Engineer: The target is a rhodanese-related sulfurtransferase from Streptomyces, or possibly one domain of it. Its site combines strands, helices and loops, and the binder is an 84-residue minibinder.

Target sequence: METRDLLGALSAWYADQCDGDWEHEFGVKIETLDNPGWLIQVDLPGTSKEGVTLAPESEEGVDGSWLHRSADGRILRVACGPKDLERAVRAALDFLST

Starting binder: RHPPLTPNDWLLVIELSRDERDGRPVLRFFLLRPGDPDYDEDNPIDAAIIPGRSLRDHVRDAARRFQARLPPGQTVRADDLHNQ

Backbone model:
Amino acid sequence: METRDLLGALSAWYADQCDGDWEHEFGVKIETLDNPGWLIQVDLPGTSKEGVTLAPESEEGVDGSWLHRSADGRILRVACGPKDLERAVRAALDFLST
Amino acid sequence: RHPPLTPNDWLLVIELSRDERDGRPVLRFFLLRPGDPDYDEDNPIDAAIIPGRSLRDHVRDAARRFQARLPPGQTVRADDLHNQ
Repeated sequence: METRDLLGALSAWYADQCDGDWEHEFGVKIETLDNPGWLIQVDLPGTSKEGVTLAPESEEGVDGSWLHRSADGRILRVACGPKDLERAVRAALDFLST
Repeated sequence: RHPPLTPNDWLLVIELSRDERDGRPVLRFFLLRPGDPDYDEDNPIDAAIIPGRSLRDHVRDAARRFQARLPPGQTVRADDLHNQ
């Protein structure tokens, strides 16, 4: 995989889950945080990651960057600072592709 | 008064979705008021996912399009994207 097209990869994953039923109840949401930053949420039911948990992981940089990732078996959550959106997409894909 | 959220600020919510006609994945953007549990479902902006175009670039474009619709004094809180 030579490309670094993170959105394209996330979109392909999303499309693989869509079967005419799943996407009416589940999906991928990304929203602005007020502190500030971003939150990516991925619904896991019906996917190969259903029931998979991930203990909270945190990274902080000296430049104010940050990323927090966890999964409770139903939702993958990746939160990050305002400059970290692409890094958060990568962290989500790393979980989803294992 | 822009760094703290105010009643005049809007947040972005982004959903992956599918184009109703051809089924291709798209980004669907919505505005949300701080403190409002429901986002504005009436006026989404859809963006076709373009190979090689980053999520950040899509967000910047959608934020500009929403900002152009808003009355003076109301702000889409995505200004951190100018620095990335």

Analyst: All structures and binding effects here, however plausible, are computed rather than measured. The binder's first strand pairs with target Val28, Ile30 and Thr32, while its helices meet target Leu7, Trp38 and Leu85. Each trial is compared with the parent, the best design so far.

Engineer: Could L55K+Q84F give the binder a tighter hold?

Analyst: No, a far looser hold is predicted. Binder Leu55, in the first helix, rests against target Leu7, Ile30 and Leu85, whereas binder Gln84 has no steady contact. The variant cannot be placed reliably. Burying a charge there is probably costly, though neither change is isolated.

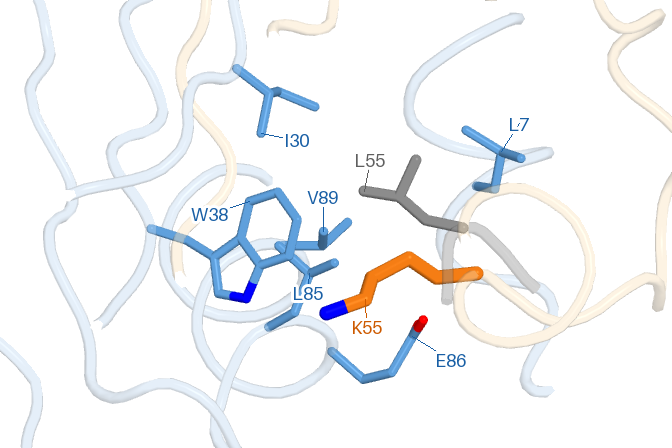
L55K overlaid on the parent's pose near target Leu7, Ile30 and Leu85, with the old side chain gray, the new one orange and target residues blue. These views use one predicted model apiece and draw its polar contacts as dashes; the text goes by what most predictions agree on, which may be fewer bonds.

Engineer: Is L55V+N83D likely to hurt the interaction?

Analyst: Yes, it likely hurts badly, and no dependable pose emerges. Valine may be too short for binder Leu55's hydrophobic pocket. Binder Asn83 only grazes target Lys83, but its replacement could also contribute.

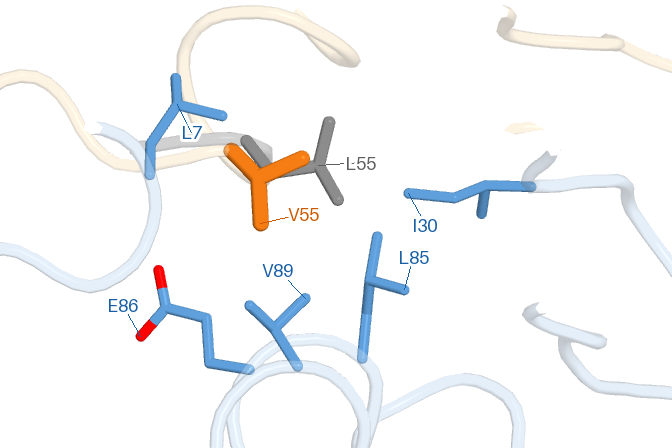
L55V with target Leu7, Ile30 and Leu85.

Engineer: How does L55F alter recognition of the target?

Analyst: Predicted recognition worsens greatly. Phenylalanine keeps leucine's packing partners and adds target Val89, but backbone hydrogen bonds vanish from binder positions 55 and 56 to target Glu86, and from binder Gly52 to target Asp5. The larger ring may displace the helix.

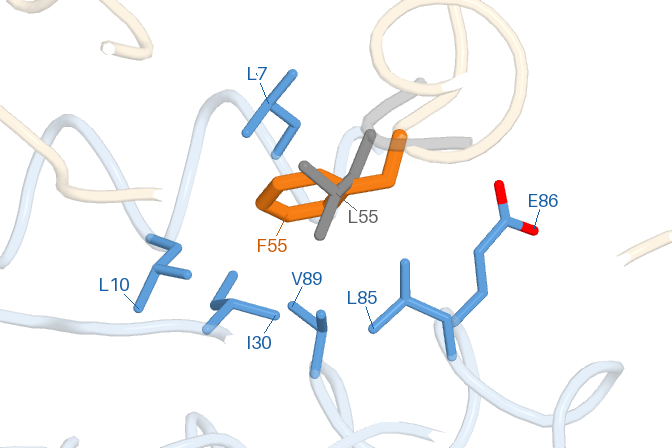
L55F with target Leu7, Ile30, Leu85, Glu86 and Val89.

Engineer: What's L12V+I49S likely to do to binding?

Analyst: Likely diminish it sharply, leaving no trustworthy pose. Binder Leu12 hydrogen-bonds to target Thr32 through its backbone, and binder loop residue Ile49 covers target Leu7. Valine could retain backbone bonds, so the small, polar serine is a plausible but unproven cause.

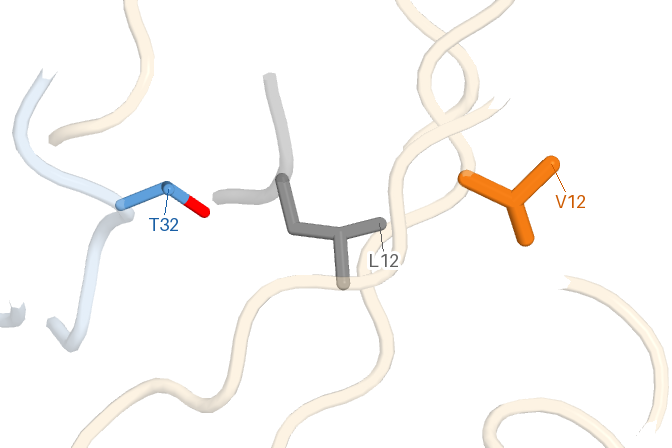
L12V overlaid on the parent's pose beside target Thr32.

Engineer: Say what G52K does to the interaction.

Analyst: It is predicted to loosen it severely, with the binder's placement uncertain. The parent's Gly52 makes a backbone hydrogen bond to target Asp5, and this loop may need a shape that glycine adopts more easily than lysine.

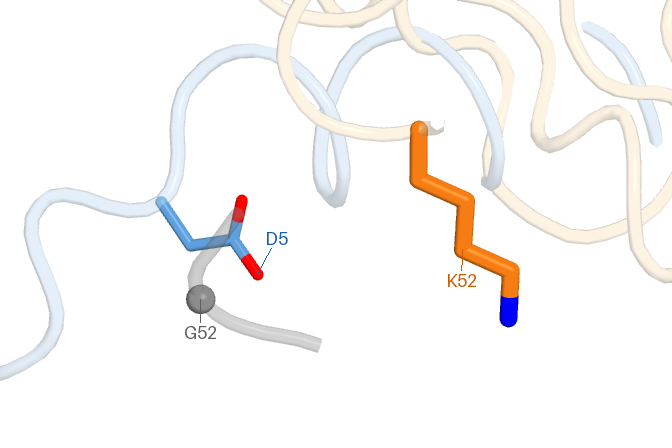
G52K overlaid on the parent's pose beside target Asp5.

Engineer: Could L5V+I14L tighten the hold?

Analyst: No, the modelled hold is far looser. Binder Val5 nearly loses the loop's contact with target Asp34, while binder Leu14 still pairs with and packs against target Ile30. The strand gains packing on target Lys29 and Glu31, but the helix's backbone bonds to target Glu86 disappear, suggesting a shifted fit.

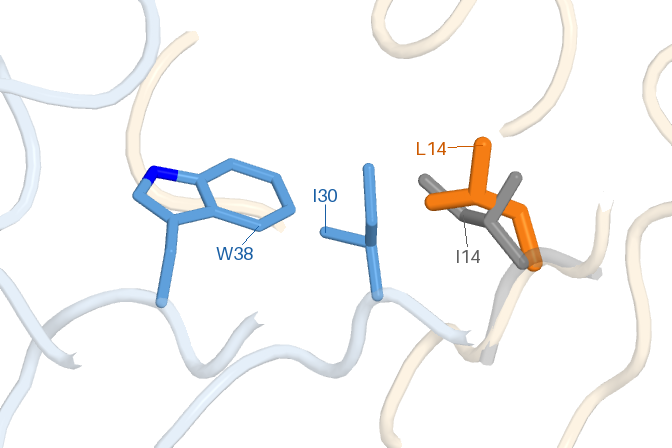
I14L with target Ile30 and Trp38.

Engineer: Would H58V be expected to hurt the interaction?

Analyst: Yes, a large loss is expected. Binder His58, in the first helix, lies against target Leu7, which valine scarcely reaches. Binder Gly52 also loses its bond to target Asp5. A short, beta-branched side chain may suit neither the contact nor the helix.

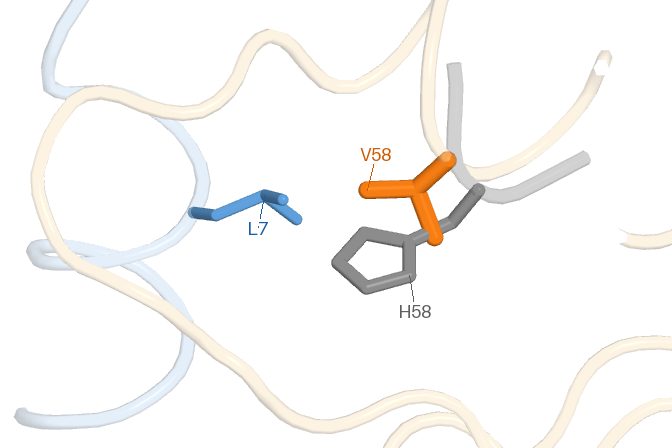
H58V with target Leu7.

Engineer: How does S17I+H82L alter recognition?

Analyst: Predicted recognition improves, and this becomes the parent. Binder His82, in the second helix, has no steady contact, but leucine packs against target Trp38, a natural partner for a nonpolar side chain. Binder position 17 only brushes target Tyr14 either way, while binder Pro25 gains target Ser11 and Ala15. Either change could contribute.

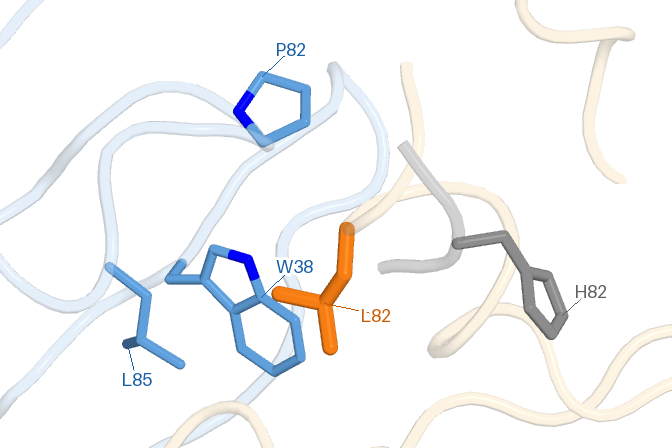
H82L with target Trp38, Pro82 and Leu85, the old binder overlaid on the new pose.

Engineer: What's D79G likely to do to binding?

Analyst: Likely nothing, so the parent stays. Binder Asp79, in the second helix, has no stable partner, and glycine only skims target Trp38 and Pro82. A new backbone bond between binder Asp80 and target Pro82 brings no evident benefit.

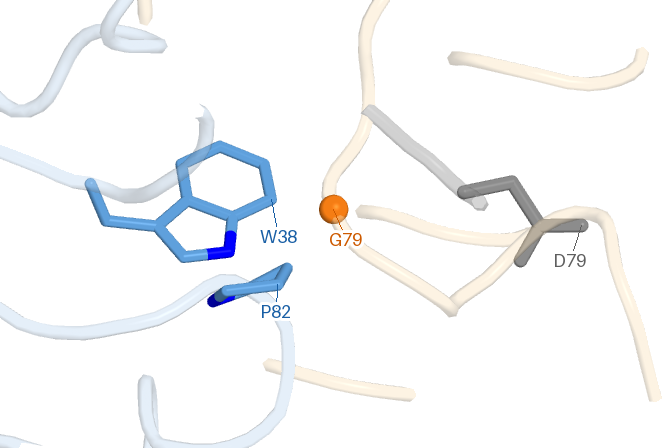
D79G with target Trp38 and Pro82, the old binder overlaid on the new pose.

Engineer: Say what R53Y does to the interaction.

Analyst: It loosens the predicted interaction. Either residue in this binder loop hardly meets target Leu7. Binder Arg56 gains a salt bridge to target Glu86 while binder Gly52 loses its bond to target Asp5, a trade that doesn't clearly explain the decline.

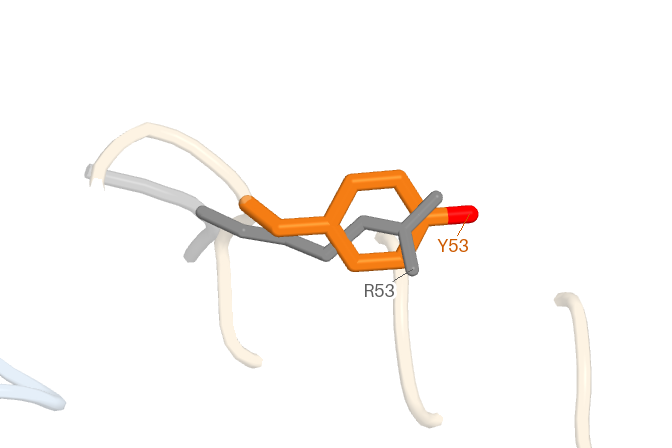
R53Y, with no target residue close enough to draw.

Engineer: Could R53K+R77K give a tighter hold?

Analyst: No, the computed hold stays similar, and neither change is kept. Binder Lys53 still grazes target Leu7, and binder loop position 77 loses a faint touch on target Thr32. The bond to target Asp5 disappears here too, so losing it need not be costly.

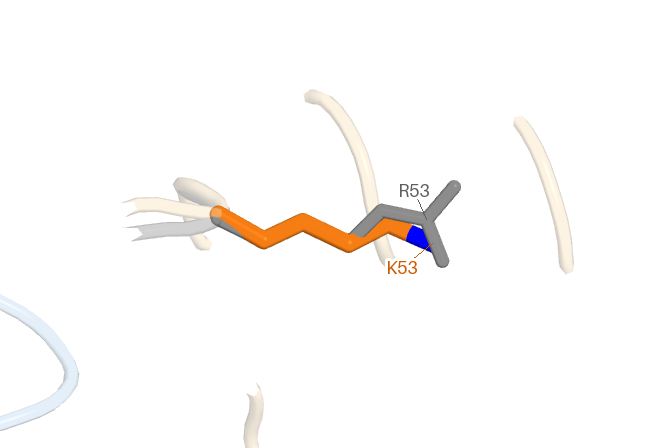
R53K, with no target residue within drawing range.

Engineer: Is H2L+R18Y likely to hurt the interaction?

Analyst: No, it should actually help, and both changes carry forward. Binder position 2 contacts target Pro36 either way. On the first strand, binder Tyr18 keeps arginine's backbone bond to target Tyr14 and packing on target Cys18. It gives up the salt bridge to target Glu23, which now lies near the like-charged binder Glu20. These contacts don't explain the predicted gain.

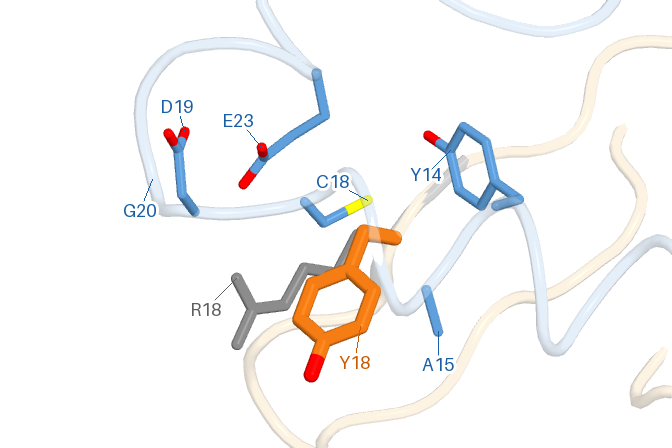
R18Y with target Tyr14, Cys18 and Glu23.

Engineer: How does E15K alter recognition?

Analyst: Predicted recognition worsens greatly, with no reliable pose. Binder Glu15, on the first strand, lies against target Lys29. The change reverses its charge, but without a pose the cause stays unclear.

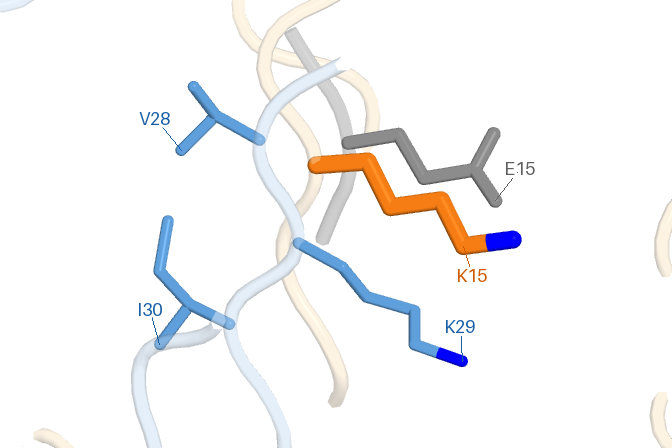
E15K overlaid on the parent's pose near target Val28, Lys29 and Ile30.

Engineer: What's P34N likely to do to binding?

Analyst: Likely enhance it, making this the parent. Binder Pro34 has no steady contact, and asparagine just brushes target Asp34. Binder Leu2 gains target Pro82 and binder Leu82 gains target Leu85, while binder Glu15 eases off target Lys29. The benefit may be indirect, through a less constrained loop.

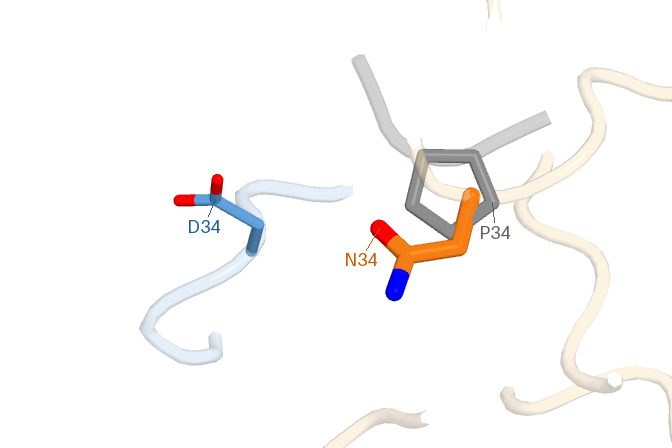
P34N with target Asp34.

Engineer: Say what V59M does to the interaction.

Analyst: Nothing notable is predicted, and the parent stays. In the first helix, methionine keeps valine's contact with target Trp38 and reaches target Leu85. Binder Arg56 gains a salt bridge to target Glu86 and a bond to target Pro82, but the backbone bonds to that glutamate go. Gains and losses may cancel.

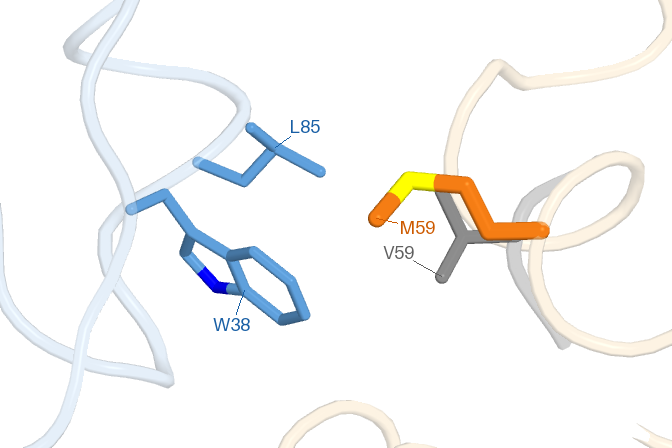
V59M with target Trp38 and Leu85.

Engineer: Could R56N+A78W tighten the hold?

Analyst: No, a far looser hold is predicted. Binder Asn56 preserves the contacts with target Glu86, while binder loop position 78 shifts its light touch from target Trp38 to Thr32. Binder Leu12 gains target Trp38, but binder Leu11, Leu55 and Leu81 lose target Thr32, Ile30 and Trp38 respectively. Tryptophan's bulk may disturb the packing, though it isn't tested alone.

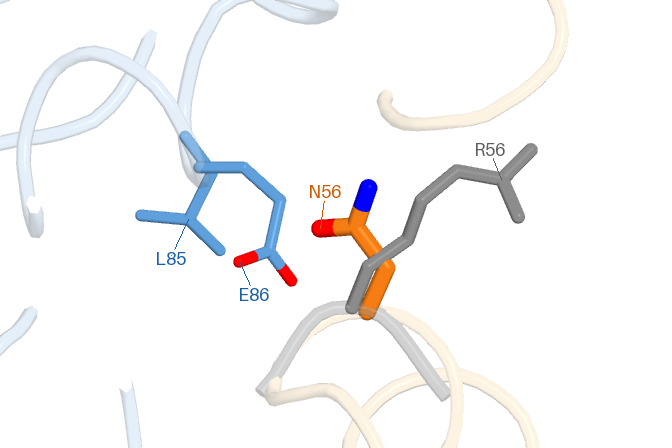
R56N with target Leu85 and Glu86.

Engineer: Is N34P+H58I likely to hurt the interaction?

Analyst: Yes, it likely hurts a great deal. Restoring binder Pro34 undoes a favorable change, and binder Ile58, like valine earlier, scarcely reaches target Leu7. Despite some new packing elsewhere, binder Gly52 loses target Asp5 and binder Leu55 loses target Ile30. Beta-branching may again fit poorly.

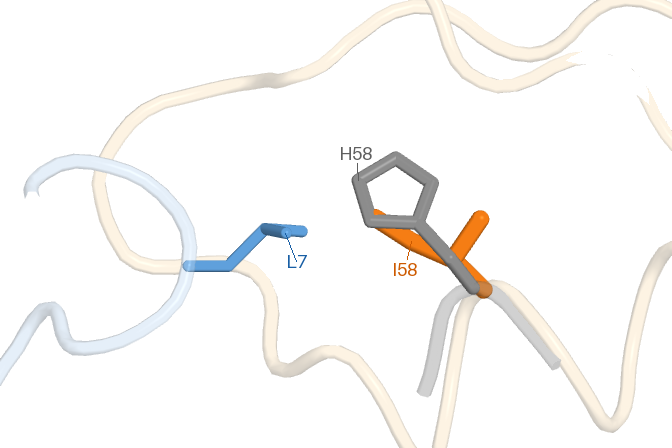
H58I with target Leu7.

Engineer: How does E15K+L27I alter recognition?

Analyst: Predicted recognition is essentially unchanged, so neither is kept. Binder Ile27, on the second strand, retains leucine's contact with target Leu7. Binder Lys15 packs against target Lys29, which glutamate only grazes in this parent. Simple charge repulsion therefore cannot explain the earlier E15K result; the different parent or the accompanying change may matter.

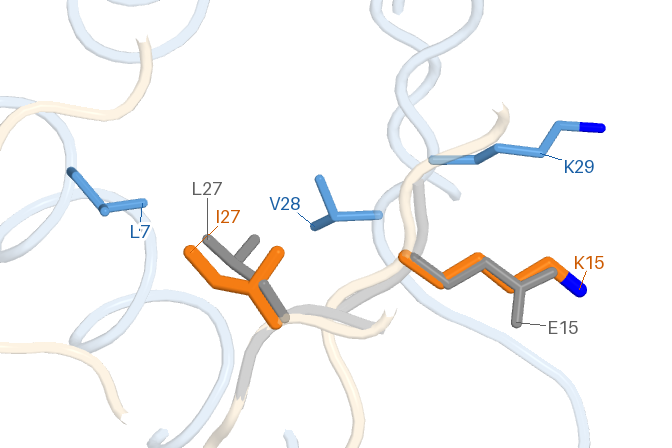
E15K+L27I with target Leu7, Val28 and Lys29.

Engineer: What's L12Y+Y18L likely to do to binding?

Analyst: Likely diminish it. Binder Tyr12 keeps the backbone bonds to target Thr32 and adds target Trp38. Binder Leu18 packs against target Tyr14 and Cys18 but loses the backbone bond to that tyrosine. The binder's N-terminal loop gains contacts, yet its Pro25 loses target Tyr14 and its Leu82 loses target Leu85. Those losses may outweigh the gains.

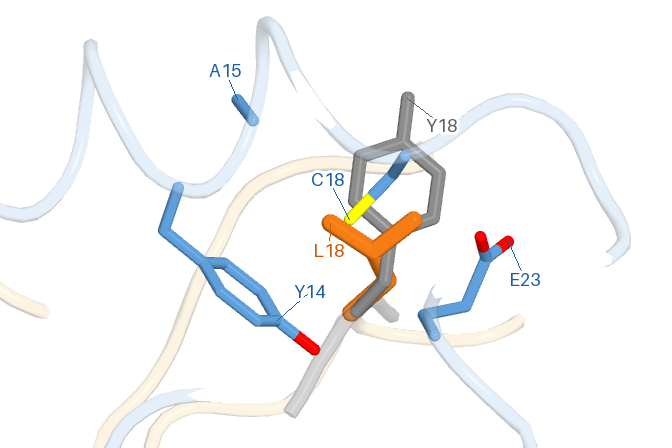
Y18L with target Tyr14, Ala15, Cys18 and Glu23.

Engineer: Which design ranks best overall?

Analyst: The one carrying H2L+S17I+R18Y+P34N+H82L. It is predicted to bind far better than the start, with a confidently modelled interface.

Its sequence: RLPPLTPNDWLLVIELIYDERDGRPVLRFFLLRNGDPDYDEDNPIDAAIIPGRSLRDHVRDAARRFQARLPPGQTVRADDLLNQ

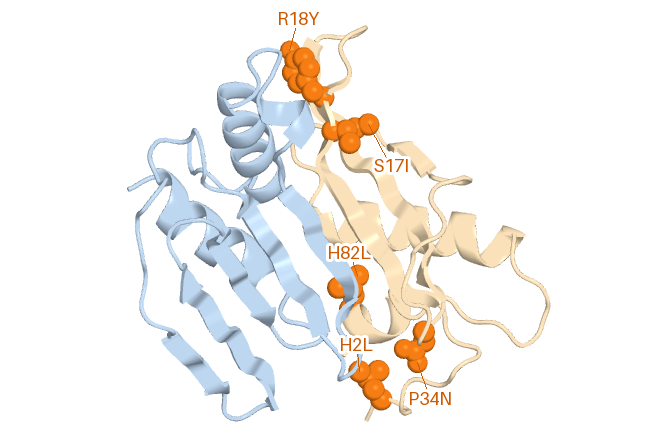
The whole final complex, with the target pale blue, the binder pale orange and side chains that differ from the start as orange spheres.

Engineer: What does this target want from a binder?

Analyst: The predictions favor a paired strand flanked by closely fitted hydrophobic packing. Binder Leu12, Ile14 and Leu16 make backbone bonds with target Thr32, Ile30 and Val28. Binder Leu27, Ile49, Leu55 and His58 surround target Leu7, while binder Val59, Leu81 and Leu82 cover target Trp38. The backbone at binder positions 55 and 56 engages target Glu86.

On the binder, they favor leucine at 55, glycine at 52, histidine at 58 and asparagine over proline at 34. Leu2 with Tyr18, and Ile17 with Leu82, are supported only as pairs. They disfavor charged, smaller or aromatic replacements at 55, beta-branched residues at 58, lysine at 52 and tyrosine at 53. Extra contacts tend to bring no predicted benefit when they cost the packing around target Leu7 and Trp38 or the backbone bonds to target Glu86.